# Shaping a nanobody against an epoxide hydrolase domain

How can a binder cover greasy side chains while satisfying the polar groups scattered among them? This site on a bacterial limonene-1,2-epoxide hydrolase domain-containing protein poses that problem, mixing leucines and aromatic rings with glutamines, threonine and positive charges.

Target sequence: MAEPVEDPETIIREFCASWPERSVDRFLDFFTEDAVYHNMPLEPVTGKNGIREVLNLFLPAQEIEAEVVHLAARGNLVFTERIDRFRFGDKRVALPCAGVFEIRDGKIAAWRDYFDLATWQRQTA

Starting nanobody: EVQLVESGGGLVQPGGSLRLSCAASGVISGVIEVGWFRQAPGKGREFVATHERIFLNERTNYADSVKGRFTISRDNAGNSVYLQMNSLRAEDTAVYYCLFIALSIEDKGKEYHYWGQGTQVTVSS

In silico complex, binder last:
Amino acid sequence: MAEPVEDPETIIREFCASWPERSVDRFLDFFTEDAVYHNMPLEPVTGKNGIREVLNLFLPAQEIEAEVVHLAARGNLVFTERIDRFRFGDKRVALPCAGVFEIRDGKIAAWRDYFDLATWQRQTA
Amino acid sequence: EVQLVESGGGLVQPGGSLRLSCAASGVISGVIEVGWFRQAPGKGREFVATHERIFLNERTNYADSVKGRFTISRDNAGNSVYLQMNSLRAEDTAVYYCLFIALSIEDKGKEYHYWGQGTQVTVSS
Repeated sequence: MAEPVEDPETIIREFCASWPERSVDRFLDFFTEDAVYHNMPLEPVTGKNGIREVLNLFLPAQEIEAEVVHLAARGNLVFTERIDRFRFGDKRVALPCAGVFEIRDGKIAAWRDYFDLATWQRQTA
Repeated sequence: EVQLVESGGGLVQPGGSLRLSCAASGVISGVIEVGWFRQAPGKGREFVATHERIFLNERTNYADSVKGRFTISRDNAGNSVYLQMNSLRAEDTAVYYCLFIALSIEDKGKEYHYWGQGTQVTVSS
């Protein structure tokens, strides 16, 4: 029985939809072993261990959702416009974000998120 | 089970300095706030200082009675917190407790408080 090869758009829609599960292992399973995760206001992290450290900063949020507003794919590249939503106690975040994903062998090999850091800082103050 | 271990307490003359340390015995994921509280004989536990970090936003708060004299700090790995106490006064005599507040990914963001065992600070001639 042949296994289907998921297209990059489906992979990223499933990735974003998985955020409310708040599963570190499930989240990491979307990535290649050498993936580069880059929140553009910060330095990039490489590999699943580095990504895990970043995940431990936001997956504990009491509410977490990646709302995909728009998505476009071209080959192995997926571009998203999202609103990333979080709740940390009485603080609620709705962060507009543009993300670029590079897919390799059905997994995320690179993830770059572009967003306004001051917006995050204001909403978490 | 992860435990918090304080150190650095002791006997010091008025005007002196002490540096308290608090280290977690293992990794505590999801720490959003660390702090110090103190309890003098015959009194309730009172707030001294906190450091909050929610992803990219950081904030410190101090009790009015210690502002300008005490400084809270946290190592980059997040497993240790410190309290530099300068210009110590007799009224600073107390048992000092560290506190870590974490949100648990596994328990859907449930808030957990980790308290240390306490370290005695005595300011006396």

All structures and outcomes here are computed from models of the complex, not measured. Numbering runs sequentially along each chain and follows no antibody scheme.

## 1. L103M

Is L103M in CDR3 likely to strengthen binding? No, it is predicted to weaken it. The binder's Leu103 rests against target Pro60 and Gln62, whereas the methionine candidate cannot be placed reliably. A more flexible side chain may anchor the loop less well. The starting design remains the running best.

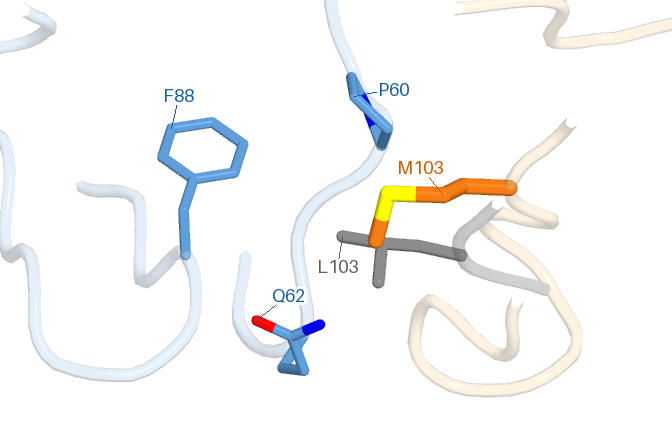
L103M is shown with the old side chain gray, the new one orange, and target Pro60, Gln62 and Phe88 blue. Throughout, dashed lines are the polar contacts of just the one model drawn; the text follows the consensus of the predictions, so the two can differ.

## 2. N57S

How does N57S in CDR2 affect the bound state? The modelled complex is greatly stabilised. The binder's Asn57 lies against target Gln121 and Thr124, hydrogen bonding to the threonine. Serine keeps that bond and adds one to target Trp120.

Nearby, binder Phe55 reaches target Phe86 and binder Arg59 bonds to the target's Gln121 backbone, although binder Leu56 and Lys108 give up contacts. The shorter polar side chain probably lets CDR2 seat better. N57S is carried forward.

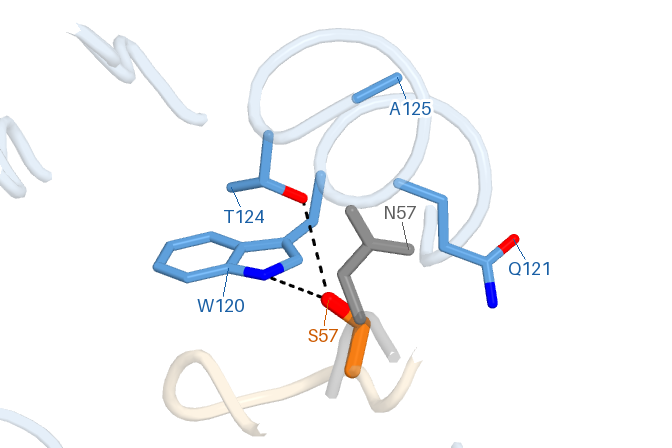
N57S appears beside target Trp120, Gln121, Thr124 and Ala125.

## 3. E52T

Would E52T in CDR2 help or hurt the interaction? It is predicted to hurt. The binder's Glu52 forms a salt bridge with target Lys91, while the short, neutral threonine finds no lasting partner. The new contacts of binder Phe55 and Arg59 also disappear. Losing the charge pair is the likely cost, and Glu52 stays.

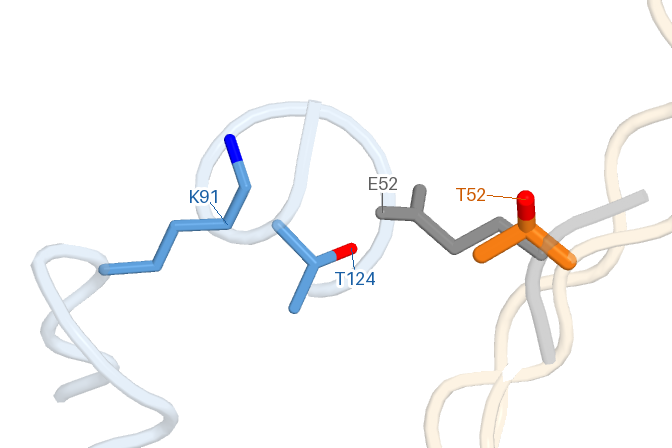
E52T appears beside target Lys91 and Thr124.

## 4. S57R

Is S57R in CDR2 likely to tighten binding? No, binding is expected to weaken. Arginine lies along target Gln121, Thr124 and Ala125 and bonds to the Gln121 backbone, but gives up serine's hydrogen bonds to Trp120 and Thr124. Binder Glu52 also loses its salt bridge, suggesting that the long cation unsettles its neighbours. Ser57 stays.

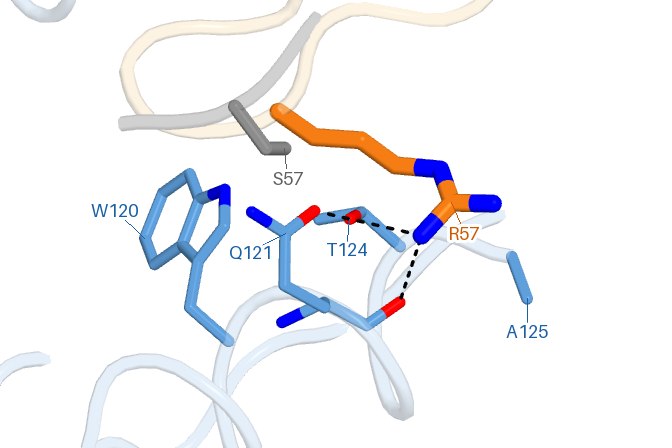
S57R is drawn with target Trp120, Gln121, Thr124 and Ala125.

## 5. G109A

What does G109A in CDR3 do to the bound state? It is predicted to destabilise it severely. The backbone of binder Gly109 hydrogen bonds to target Gln62, and with alanine no dependable binding arrangement emerges. The loop may need a backbone shape that suits glycine, or lack room for a methyl group. Gly109 stays.

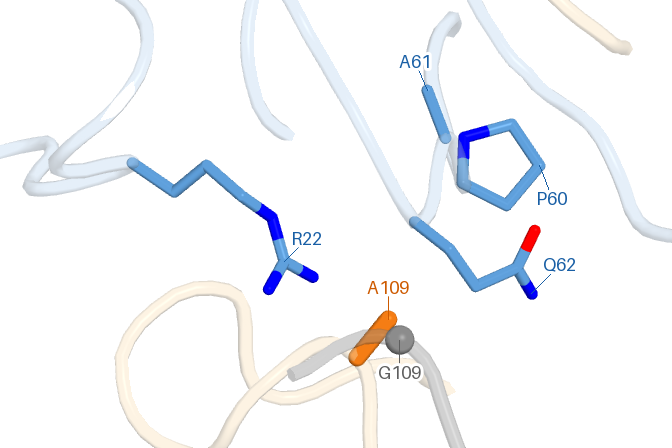
G109A is drawn with target Arg22, Pro60, Ala61 and Gln62.

## 6. I54L and F55G

Would I54L with F55G, both in CDR2, help or hurt? Together they help, according to the model. Binder Leu54 keeps isoleucine's contact with target Phe88 and its backbone hydrogen bond to Trp120, while exchanging Lys91 for Thr124. Binder Phe55 touches target Val54, Leu57, Phe58, Phe86 and Trp120; glycine replaces that packing with a backbone-to-backbone hydrogen bond to Leu57.

Binder Leu56 now reaches target Phe58 and Leu117, and binder Ile32 meets target Pro60, though binder Ser57 and Ile105 lose some contacts. Removing the ring may let Leu56 settle into the hydrophobic patch, but neither substitution is tested alone. Both join the running best.

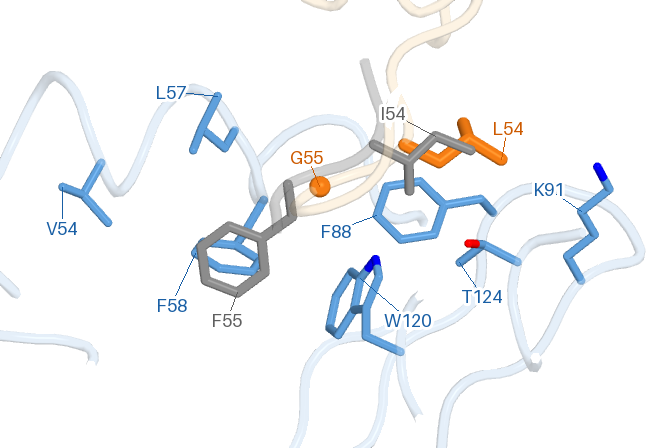
I54L and F55G appear among target Val54, Leu57, Phe58, Phe88, Lys91, Trp120 and Thr124.

## 7. L56R

Is L56R in CDR2 likely to strengthen binding? No, predicted binding is far weaker. Binder Leu56 nestles among target Phe58, Phe115, Leu117 and Trp120, and the arginine candidate has no trustworthy placement. These residues probably offer little compensation for stripping water from a charged group. Leu56 stays.

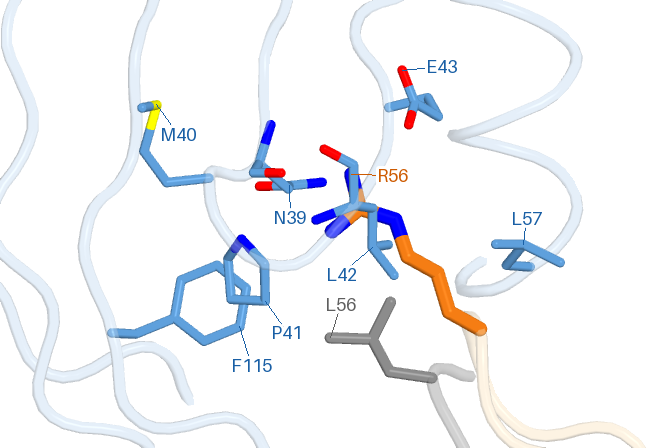
L56R is laid onto the earlier design's pose, near target Leu42, Leu57 and Phe115.

## 8. L103F

How would you characterise the impact of L103F in CDR3? The computed bound state is stabilised. In the running best, binder Leu103 touches target Pro60 and Phe88. Phenylalanine keeps these partners and extends to Gln62 and Gly89, while binder Ile105 regains target Pro60. A broad, rigid ring plausibly suits this proline and aromatic surface better than leucine or methionine does. L103F is carried forward.

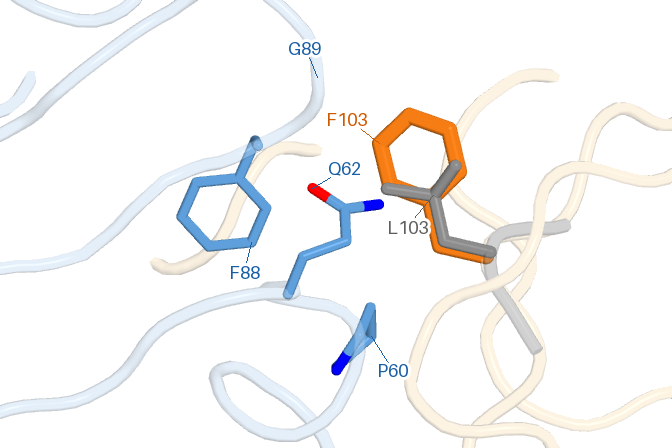
L103F appears beside target Pro60, Gln62, Phe88 and Gly89.

## 9. L56M

Would L56M in CDR2 help or hurt? Neither, really, as predicted binding is about the same. Methionine keeps leucine's contacts with target Phe58, Phe115, Leu117 and Trp120 and adds Leu42. The patch seems to accept either hydrophobic side chain, and the extra reach brings no clear benefit. The running best keeps Leu56.

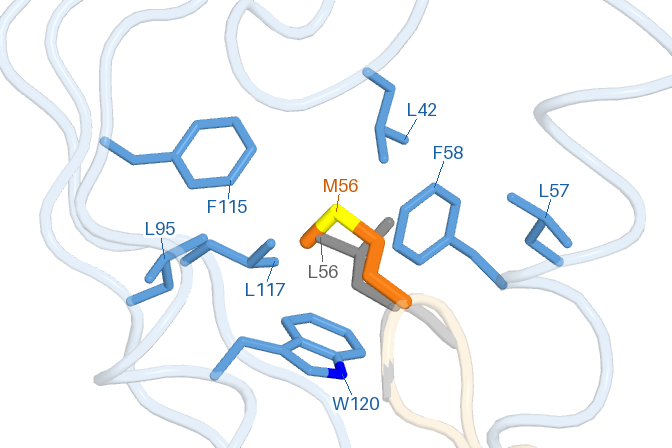
L56M is shown among target Leu42, Phe58, Phe115, Leu117 and Trp120.

## 10. F103I and K108P

Are F103I and K108P, together in CDR3, likely to strengthen binding? No, they are expected to weaken it greatly. Isoleucine holds only target Pro60, giving up the ring's contacts with Gln62, Phe88 and Gly89. Binder Lys108 merely grazes target Arg22 and Gln62, whereas proline sits against Gln62 and bonds to it through its backbone.

Meanwhile, binder Gly109 loses its own bond to that glutamine. Reduced packing, a stiffened loop or both could be responsible. Neither substitution is kept.

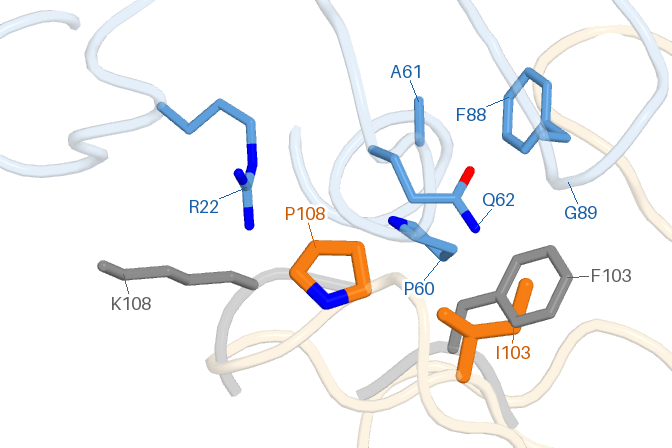
F103I and K108P are drawn with target Arg22, Pro60, Gln62, Phe88 and Gly89.

## 11. F103R

How does F103R in CDR3 affect the bound state? The modelled complex is strongly destabilised. Arginine still touches target Pro60 and Gln62 but loses Phe88 and Gly89, and the salt bridge from binder Glu52 to target Lys91 breaks. A flexible cation appears to be a poor replacement for the ring. Phe103 stays.

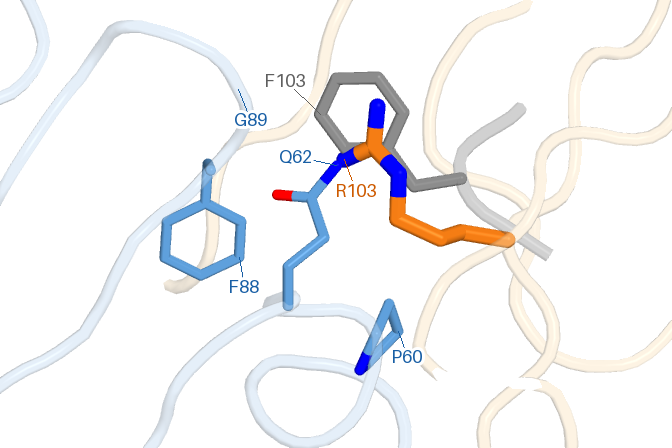
F103R appears beside target Pro60, Gln62, Phe88 and Gly89.

## 12. L56E

Would L56E in CDR2 help or hurt? It is predicted to hurt badly. Leucine fits against target Phe58, Phe115, Leu117 and Trp120, but with glutamate the model settles on no convincing complex. Since arginine fares similarly and methionine is tolerated, the likely problem is burying a charge of either sign. Leu56 stays.

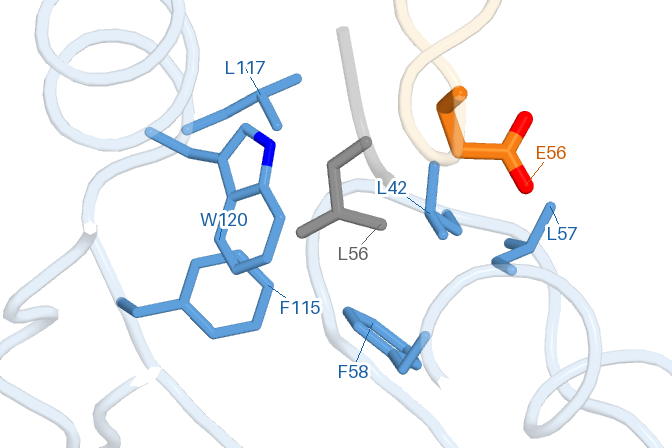
L56E is laid onto the earlier design's pose, near target Phe58, Phe115, Leu117 and Trp120.

## 13. I105F

Is I105F in CDR3 likely to improve binding? No, computed binding is much weaker. Binder Ile105 lies against target Leu59 and Pro60; phenylalanine touches Val24 and Leu59, and the whole nanobody shifts. Binder Glu52 loses its salt bridge, and binder Leu54 loses its hold on target Trp120 and Thr124. The larger ring seems to fit only by pulling CDR2 out of register. Ile105 stays.

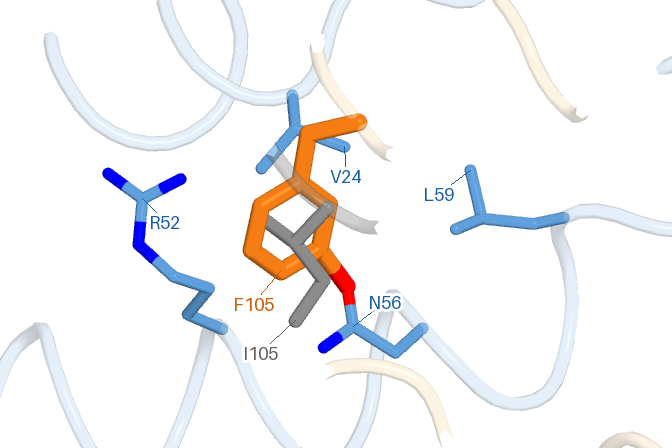
I105F is shown with the old binder laid onto the new pose, near target Val24, Arg52, Asn56 and Leu59.

## 14. I32S

What is the impact of I32S in CDR1 on the bound state? The prediction is a large destabilisation. Binder Ile32 leans on target Pro60, while serine makes no persistent contact. A small hydroxyl side chain probably cannot cover the proline ring, though that loss alone may not explain so large an effect. Ile32 stays.

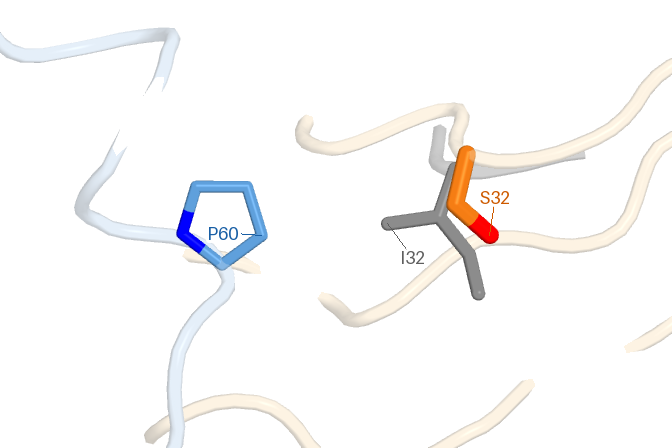
I32S is drawn with target Pro60.

## 15. L54V

Would L54V in CDR2 help or hurt? Neither, as far as the model can tell. Like leucine, valine touches target Phe88 and Thr124 and bonds through its backbone to Trp120. Binder Ser57 regains a hydrogen bond to that tryptophan without evident benefit. A smaller aliphatic side chain seems sufficient, but the running best keeps Leu54.

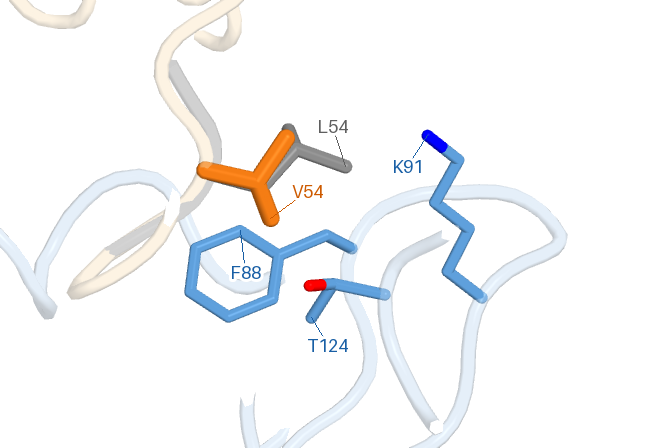
L54V appears beside target Phe88, Lys91 and Thr124.

## What this target wants

The best design overall carries I54L, F55G, N57S and L103F, and is predicted to bind far better than the starting nanobody.

Final sequence: EVQLVESGGGLVQPGGSLRLSCAASGVISGVIEVGWFRQAPGKGREFVATHERLGLSERTNYADSVKGRFTISRDNAGNSVYLQMNSLRAEDTAVYYCLFIAFSIEDKGKEYHYWGQGTQVTVSS

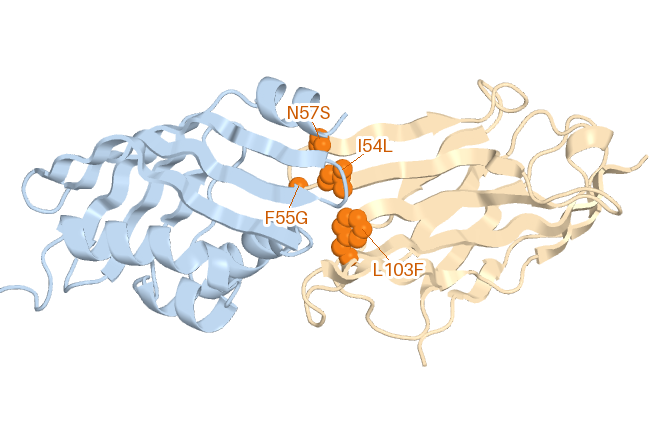
The final complex shows the target in pale blue and the binder in pale orange, with side chains that differ from the start as orange spheres.

In the binder's CDR2, the predictions favour leucine or methionine at position 56, against target Phe58, Phe115, Leu117 and Trp120. Around it they favour glutamate at 52 for target Lys91, leucine or valine at 54 for target Phe88, and a small serine at 57 for target Thr124. Glycine at 55 is supported only as part of a paired change.

In the other loops, the predictions favour surrounding target Pro60 with hydrophobic side chains: isoleucines at binder positions 32 and 105, and a phenylalanine at 103 that also reaches target Phe88. Glycine at binder position 109 supplies a backbone bond to target Gln62.

They disfavour giving the binder a charge at 56, arginine at 57 or 103, methionine at 103, a short polar residue at 32 or 52, or added bulk at 105 or 109.